An aspartate on a β-strand, flanked by a histidine and an arginine, was the most distinctive residue of this site on an OmpA family protein from Actinomyces. The site also took in the target's N-terminal segment and a long loop leading into an alanine-rich helix.

Target sequence: MASLSGDVTFDVDSSALTDRAKQVLDEIVKRWNGKPPATVTVVGHTDSVADDAHNQTLSEQRAKAVADYLTSKVPSLNVQSSGKGESEPVASETNADGSVNEAGKAANRHVDVRWG

The starting design was an 83-residue minibinder with three helices: SVFPHDEEAMVRYGREMIENAREIVRRRKRRGASREELERLAAASRKDLDMWRRSMLERGGPADVLERLSREFDRVVERAINS

Structure prediction before any mutation:
């Protein structure tokens, strides 16, 4: 399983992969060493800033961009992609004193790539 | 498993949570908060840390690093309460 930071993988509010994202995904493919898994699951996640519908769409588009890139490198790969929008946070976005936790928002902006 | 560079980001985030909790306690202490109030803020901050630590463990994060961050959190925040 690999977790890709949304801020490194995409530009703000974008689903186009950065060069850094492609490098990370290429390393995943290289690790398979010509023996790719039967199925890969890609799930996109956002922070809570925009509304639910926007975040759902963005997370789906981001997961699909990653899935399409993997398929372009390994055409036989079965890649399943989905988005969870803001519904599955890994970190609180508010500190104990009520202030904004920007680092928590950054942690919640990610894409998970799972295989095996 | 997970790429090694994710561990550096994990450690950076964990240390940022520790610093944020320390600053929250220090600011409220300077404003005259009781020890009980400071302990409530510390507990809420620890709950946030534990939520994040559980998520990282589920994603294959190294348990020894996450445990060390938890111990460091407790030391730093307790020191801030008593300072």
């Amino acid at each position: 399983m690999a977790s890709l930071s949304g801020d490194v993988t995409f530009d703000v509010d974008s689903s186009a992969l950065t060069d850094r994202a492609k490098q990370v995904l290429d390393e995943i493919v290289k690790r398979w060493n010509g023996k790719p898994p039967a199925t890969v699951t890609v799930v996109g996640h956002t922070d809570s800033v925009a509304d639910d519908a926007h975040n759902q769409t963005l997370s789906e588009q981001r997961a699909k961009a990653v899935a399409d890139y993997l398929t372009s490198k390994v055409p036989s790969l079965n890649v399943q992609s989905s988005g969870k929008g803001e519904s599955e946070p890994v970190a609180s976005e508010t500190n104990a004193d009520g202030s904004v936790n920007e680092a928590g928002k950054a942690a919640n902006r990610h894409v998970d790539v799972r295989w095996g | 498993s997970v790429f090694p560079h994710d561990e550096e980001a994990m450690v950076r985030y964990g240390r940022e949570m520790i610093e944020n909790a320390r600053e929250i306690v220090r600011r409220r202490k300077r404003r005259g908060a009781s020890r009980e109030e400071l302990e409530r803020l510390a507990a809420a901050s620890r709950k946030d840390l534990d939520m994040w630590r559980r998520s990282m463990l589920e994603r294959g994060g190294p348990a020894d690093v996450l445990e060390r961050l938890s111990r460091e959190f407790d030391r730093v925040v307790e020191r801030a309460i008593n300072s």

Binder helices 1 and 2 lay against the target from Pro89 to Gly104, and binder Arg59 paired with the strand aspartate, Asp112. All structures, and every gain, loss or retention of binding, were computed rather than measured. Each mutant was made from and compared with the best design so far, called the template. Mutations always refer to the binder.

## Mutant 1: position 5

His5→Ile, in the N-terminal loop, was predicted to diminish binding. Histidine had grazed target Val24, whereas isoleucine grazed target Ser3. Such faint contacts did not explain the loss.

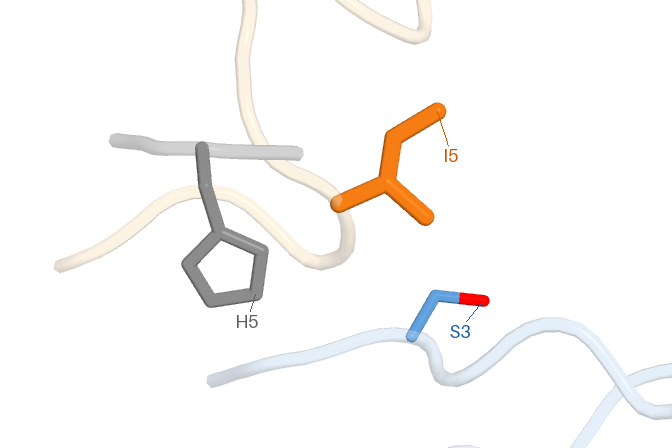
His5→Ile near target Ser3, with the old binder laid onto the new pose; close-ups show the old side chain gray, the new orange and target residues blue. Dashes in these pictures mark polar contacts in a single prediction; only those that persist from model to model count as bonds in the text.

## Mutant 2: position 55

Ser55→Thr, in helix 2, was computed to be strongly unfavorable. Both residues rested against target Val90, but only serine hydrogen-bonded to its backbone, so threonine's extra methyl may have misaligned the hydroxyl. Binder Arg27 also lost its salt bridge to target Asp97.

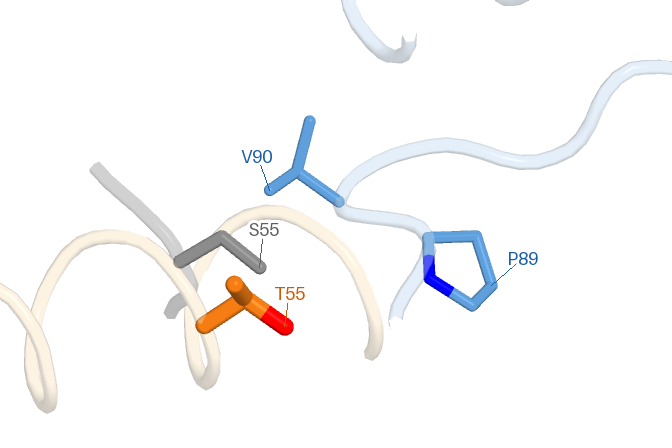
Ser55→Thr beside target Pro89 and Val90.

## Mutant 3: position 48

Asp48→Val, in helix 2, gave a far poorer predicted binder. Aspartate had sat against target Ser92, while the mutant could not be placed reliably. A branched, nonpolar side chain probably suited neither the helix nor that polar neighbor.

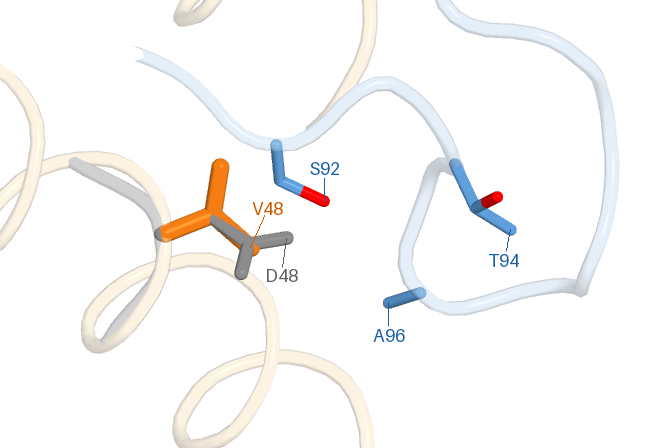
Asp48→Val laid onto the earlier pose, with target Ser92, Thr94 and Ala96.

## Mutant 4: positions 2 and 41

Val2→Asn with Leu41→Ser had a large negative predicted effect. Val2 had shared a backbone hydrogen bond with target Met1, and Leu41, in helix 2, had covered target Ala96. No dependable complex emerged, and either loss of a hydrophobic side chain could have been responsible.

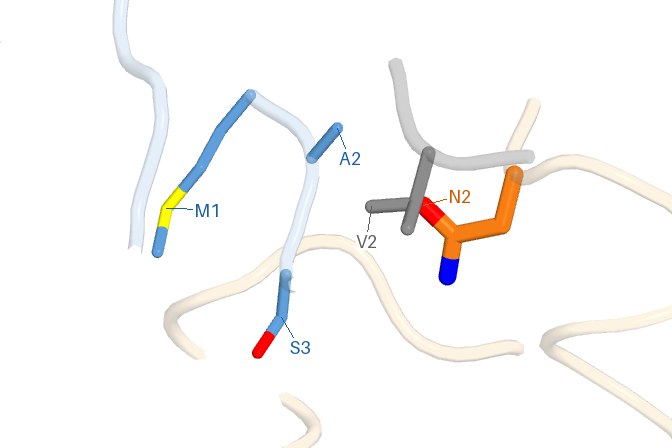
Val2→Asn beside target Met1, Ala2 and Ser3.

## Mutant 5: positions 2 and 70

Val2→Leu with Ser70→Ala was predicted to boost binding, and this became the template. Leu2 only brushed target Met1, but binder Phe3 gained packing against target Trp115, and binder Asp6 bonded to the backbone of target Ser3. Position 70, in helix 3, had no lasting target contact before or after. The loop may have settled better, or alanine may have steadied its helix; neither mutation was tested alone.

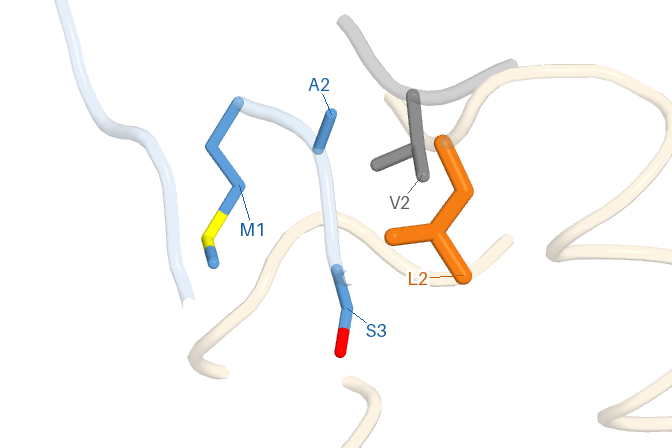
Val2→Leu beside target Met1, Ala2 and Ser3.

## Mutant 6: position 51

Met51→Leu, in helix 2, made a poorer predicted binder. Packing moved from target Pro89 and Ala91 to Val90 and Ala91. Binder Asp48 gained a hydrogen bond to target Ser92, but binder Phe3 left target Arg31 and Trp115 and binder Asp6 lost its bond to target Ser3, which perhaps outweighed the gain.

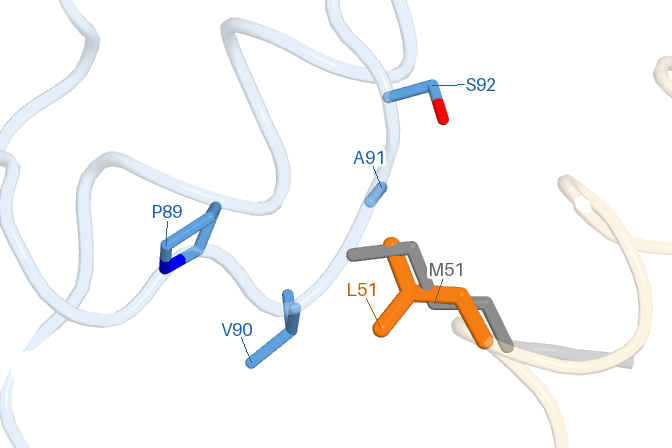
Met51→Leu against target Pro89 through Ser92.

## Mutant 7: position 2

The predicted effect of Leu2→Glu was negative. Glutamate kept a glancing contact with target Met1 and approached target Arg31 without forming a salt bridge. Binder Phe3 came away from target Arg31 and Trp115, suggesting that the charge unsettled the loop's packing.

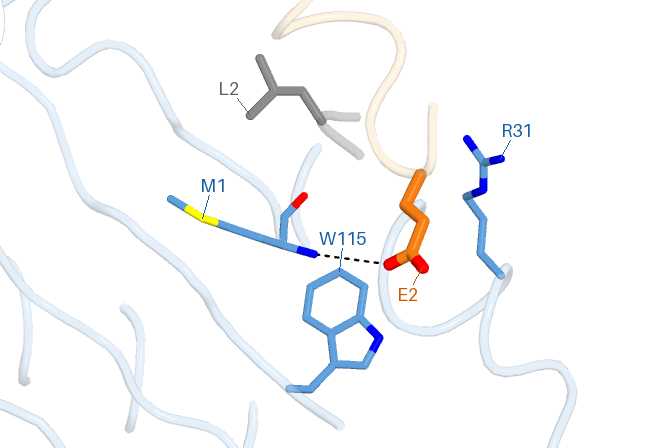
Leu2→Glu with target Met1, Arg31 and Trp115, the old binder laid onto the new pose.

## Mutant 8: positions 58 and 59

Glu58→Ser with Arg59→Tyr, in helix 2, was computed to be unfavorable. Ser58 gave up a marginal contact with target Arg114. Tyr59 still touched target Met1 and Val90 and hydrogen-bonded to target His110 and Asp112, but the salt bridge was gone. Neutral bonds may have replaced the charge pair poorly, although Ser58 could also have contributed.

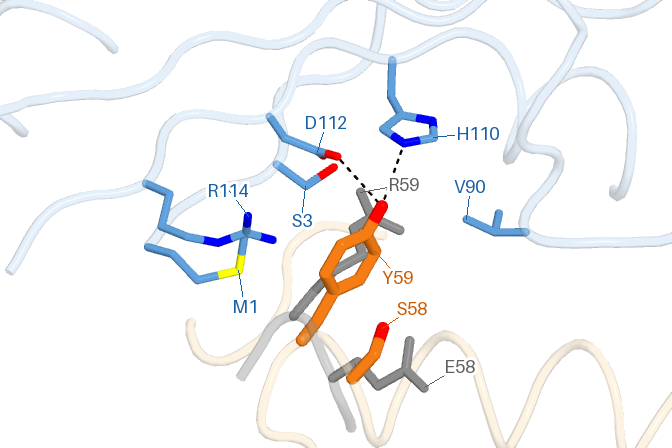
Glu58→Ser and Arg59→Tyr with target Met1, Val90, His110, Asp112 and Arg114.

## Mutant 9: position 5

His5→Phe was predicted to diminish binding sharply. Histidine's light touch on target Val24 disappeared, and phenylalanine found no stable partner. Binder Asp6, Glu16 and Met56 lost interactions with target Ser3, Ala103 and Val90, respectively, so the disturbance apparently spread beyond the loop.

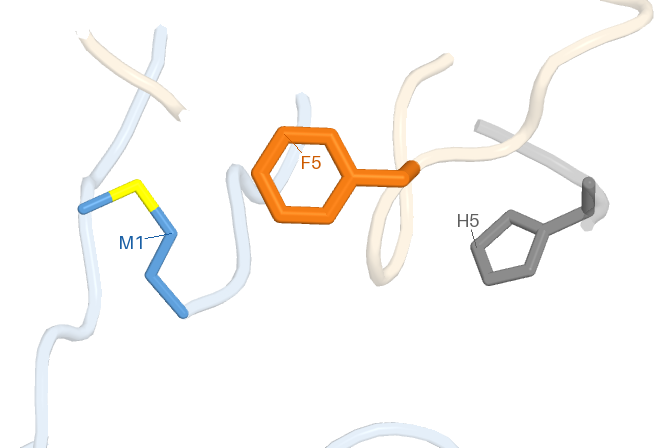
His5→Phe near target Met1, the old binder laid onto the new pose.

## Mutant 10: positions 41 and 52

Leu41→Phe with Trp52→Leu produced a much poorer predicted binder. Leu41 had met target Ala96, and Trp52, also in helix 2, had skimmed target Val90 and Ala91. The mutant's placement was uncertain, leaving crowding at 41 and a cavity at 52 as possible causes.

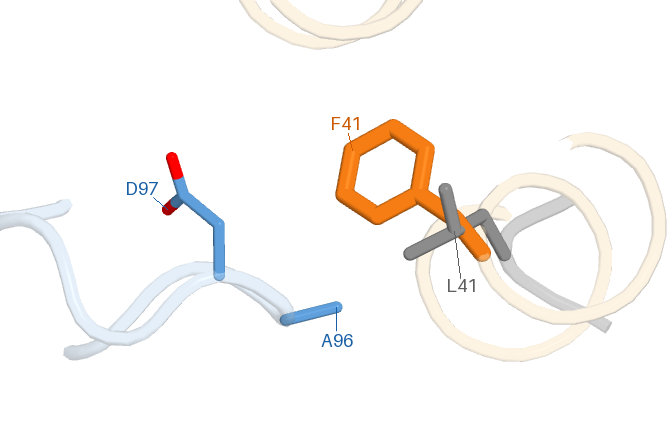
Leu41→Phe beside target Ala96 and Asp97.

## Mutant 11: position 51

Met51→Phe was computed to be favorable and was carried forward. Like leucine, phenylalanine traded target Pro89 for Val90 while keeping Ala91, so that exchange alone did not explain the gain. The larger, flat ring may have seated the helices better: binder Tyr13, Met17 and Trp52 gained packing against target Ala106, Ala103 and Ala91, respectively, although Tyr13 let go of target Asn101 and Ala103.

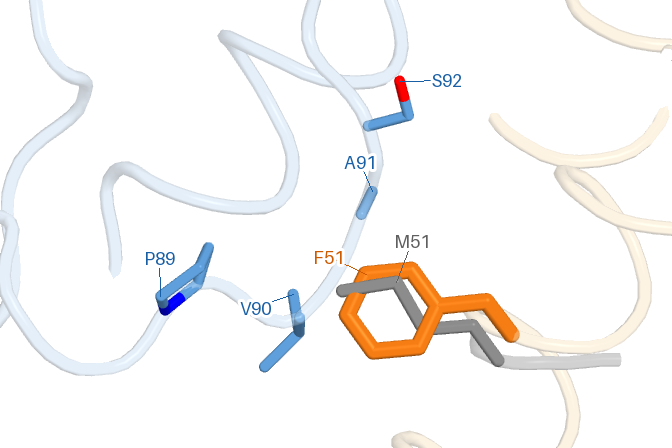
Met51→Phe against target Pro89 through Ser92.

## Mutant 12: position 13

For Tyr13→Asp, in helix 1, the predicted effect was strongly negative. Tyrosine had hydrogen-bonded to target Ser5 and covered target Ala106 and Ala107. Aspartate scarcely reached target Ala103 and Ala107, and was probably too short and too polar for this patch of methyl groups.

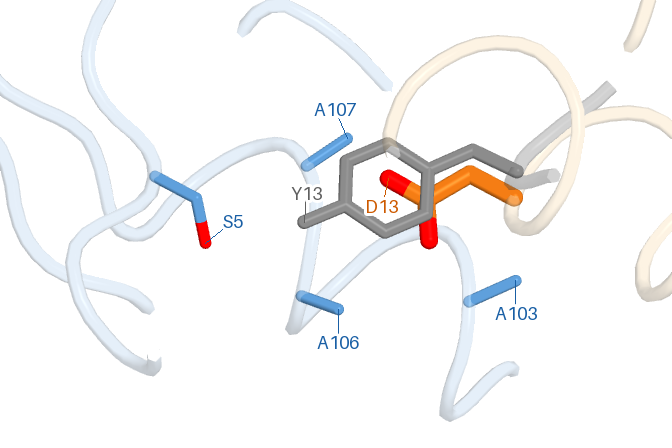
Tyr13→Asp with target Ser5, Ala103, Ala106 and Ala107.

## Mutant 13: positions 16 and 59

Glu16→Val with Arg59→Pro was predicted to diminish binding greatly. Glu16, in helix 1, had leaned on target Ala103, while Arg59 had bonded to target His110 and Asp112. No credible arrangement remained. Proline removed the charge and probably distorted helix 2, though valine's share was unknown.

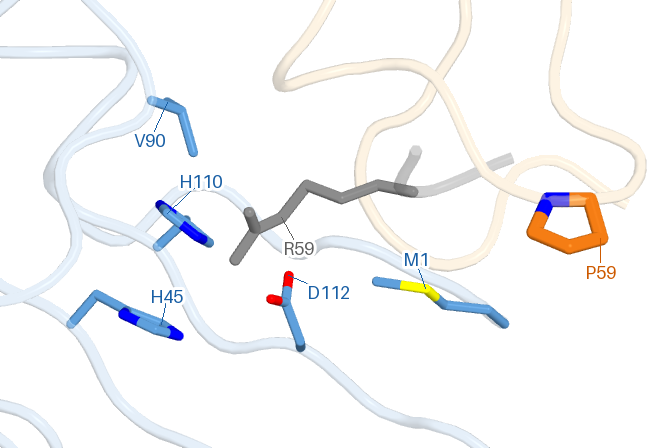
Arg59→Pro laid onto the earlier pose, with target Val90, His110 and Asp112.

## Mutant 14: positions 6 and 52

Asp6→Leu with Trp52→Phe left predicted binding about the same, and the template was retained. In the loop, Leu6 stayed against target Ser3 without aspartate's hydrogen bond. Phe52 kept target Ala91 and added Ala107. Both mutations may have been tolerated, or their effects may have cancelled.

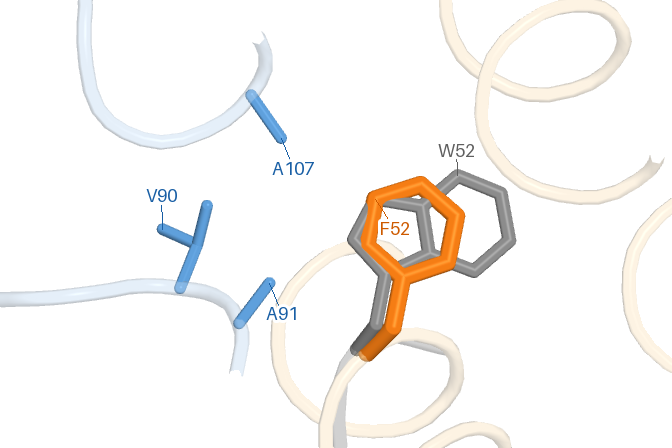
Trp52→Phe with target Val90, Ala91 and Ala107.

## Mutant 15: positions 20 and 59

Asn20→Trp with Arg59→Leu was computed to be highly unfavorable. Asn20, in helix 1, had lightly touched target Asn95 and Asn101, and the mutant had no well-defined position on the target. Tryptophan may have been too bulky there, and leucine could not replace the salt bridge to target Asp112.

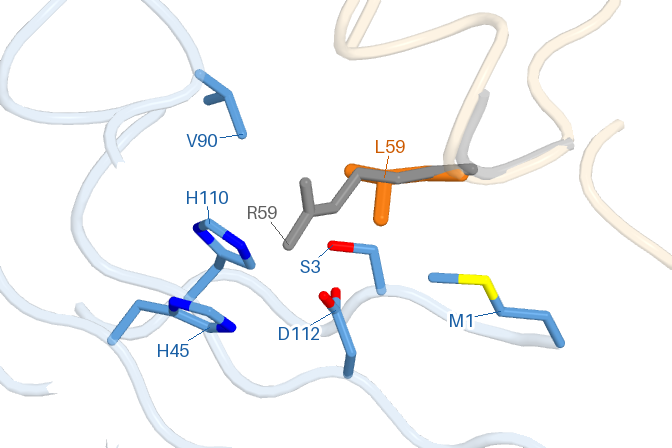
Arg59→Leu laid onto the earlier pose, with target Val90, His110 and Asp112.

## Mutant 16: positions 16 and 17

Glu16→Phe with Met17→Ile, in helix 1, yielded a far poorer predicted binder. Both original residues had contacted target Ala103; Phe16 still did, but Ile17 did not. The binder shifted, and its Phe3 left target Ile28 and Arg31. New hydrogen bonds to target Ser92 and Asn95 apparently failed to compensate.

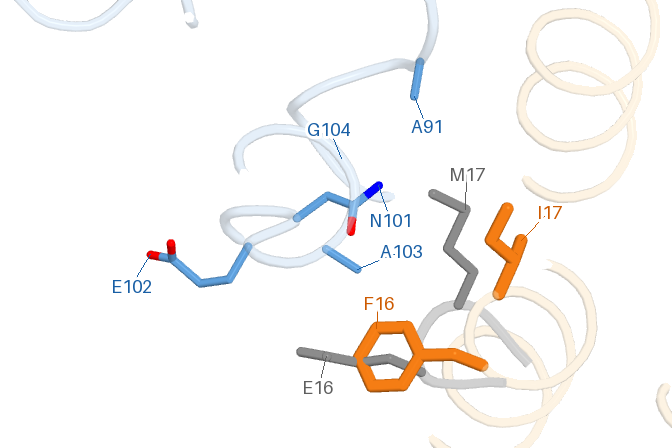
Glu16→Phe and Met17→Ile with target Ala91 and Asn101 through Gly104.

## Mutant 17: positions 17 and 24

Together, Met17→Ala and Ile24→Arg had a strongly negative predicted effect. Ala17 no longer reached target Ala103. Ile24 had nestled against target Asn95 and Asp97, whereas arginine merely grazed target Ala96 and did not pair with Asp97. The binder moved, perhaps because helix 1 had lost its nonpolar footing.

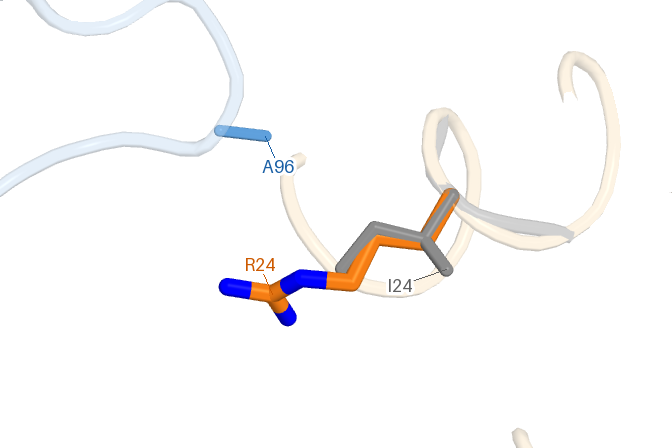
Ile24→Arg near target Ala96, the old binder laid onto the new pose.

## Mutant 18: position 45

Ser45→Tyr, in helix 2, was predicted to diminish binding severely. Serine had only skirted target Ala96, while tyrosine pressed against target Asn95 and Ala96 and hydrogen-bonded to Asp97. However, binder Arg27 lost its salt bridge to that aspartate, and binder Met17 and Ile24 lost packing. The ring seemed to win its contacts at the expense of helix 1.

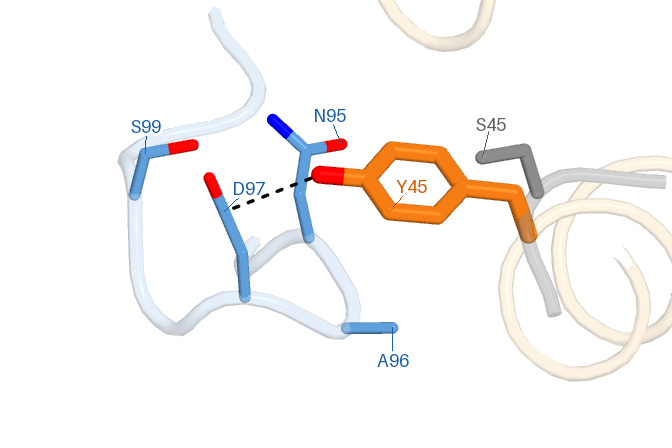
Ser45→Tyr with target Asn95, Ala96, Asp97 and Ser99.

## Mutant 19: positions 5 and 9

His5→Ile with Ala9→Leu gave a better predicted binder, which became the template. Ile5 left target Val24 and brushed target Ser3, and Leu9, in helix 1, just reached target Ser5, which alanine had not. Binder Leu2 gained target Arg20, and binder Pro4 formed a backbone hydrogen bond with target Ser3, although binder Arg59 lost target Val90 and His110. Because His5→Ile alone had been unfavorable in the starting design, the gain probably depended on Leu9, the intervening mutations, or both.

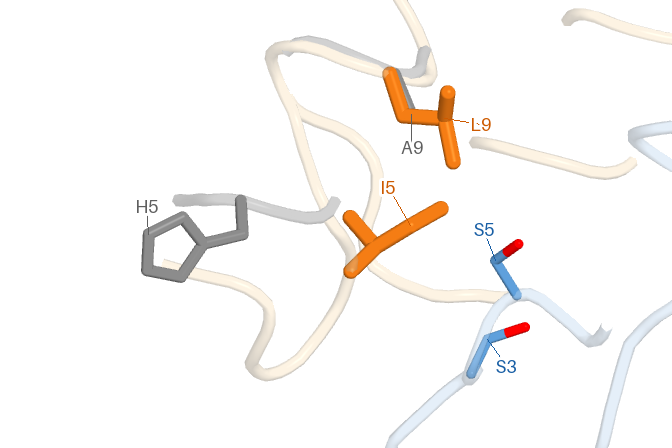
His5→Ile and Ala9→Leu with target Ser3 and Ser5, the old binder laid onto the new pose.

## The resulting design and the target's preferences

Mutant 19 was the best design overall and a far better predicted binder than the start. It carried Val2→Leu, His5→Ile, Ala9→Leu, Met51→Phe and Ser70→Ala.

Final sequence: SLFPIDEELMVRYGREMIENAREIVRRRKRRGASREELERLAAASRKDLDFWRRSMLERGGPADVLERLAREFDRVVERAINS

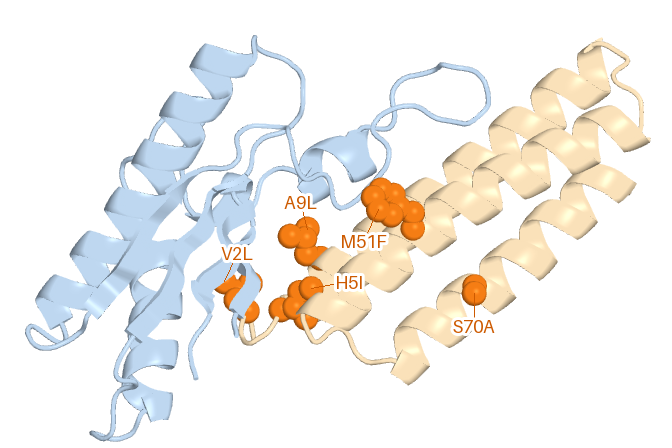
The final complex, with the target pale blue, the binder pale orange and side chains that differ from the start as orange spheres.

Along binder helix 2, the predictions favored phenylalanine over methionine or leucine at 51, against target Val90 and Ala91. They also favored aspartate at 48 beside target Ser92, and a small serine at 55 bonding to the backbone of target Val90. Arginine at 59, paired with target Asp112, and leucine at 41, against target Ala96, appeared worth keeping, although each was only replaced alongside another mutation. An aromatic ring at 52 seemed suitable, with the same caveat.

On helix 1, the favored arrangement put Tyr13, supported by Glu16 and Met17, over the target's alanine patch, Ile24 against target Asn95 and Asp97, and Arg27 in a salt bridge with Asp97. The binder's N-terminal loop did best with hydrophobic Leu2 and Phe3 along the target helix from Arg20 to Arg31, and with its backbone bonded to target Ser3.

The predictions disfavored acidic residues at binder positions 2 and 13, β-branched replacements at 48 and 55, phenylalanine at 5 and tyrosine at 45. Added contacts at one position were a poor guide to predicted binding when they came at the cost of packing or a salt bridge elsewhere.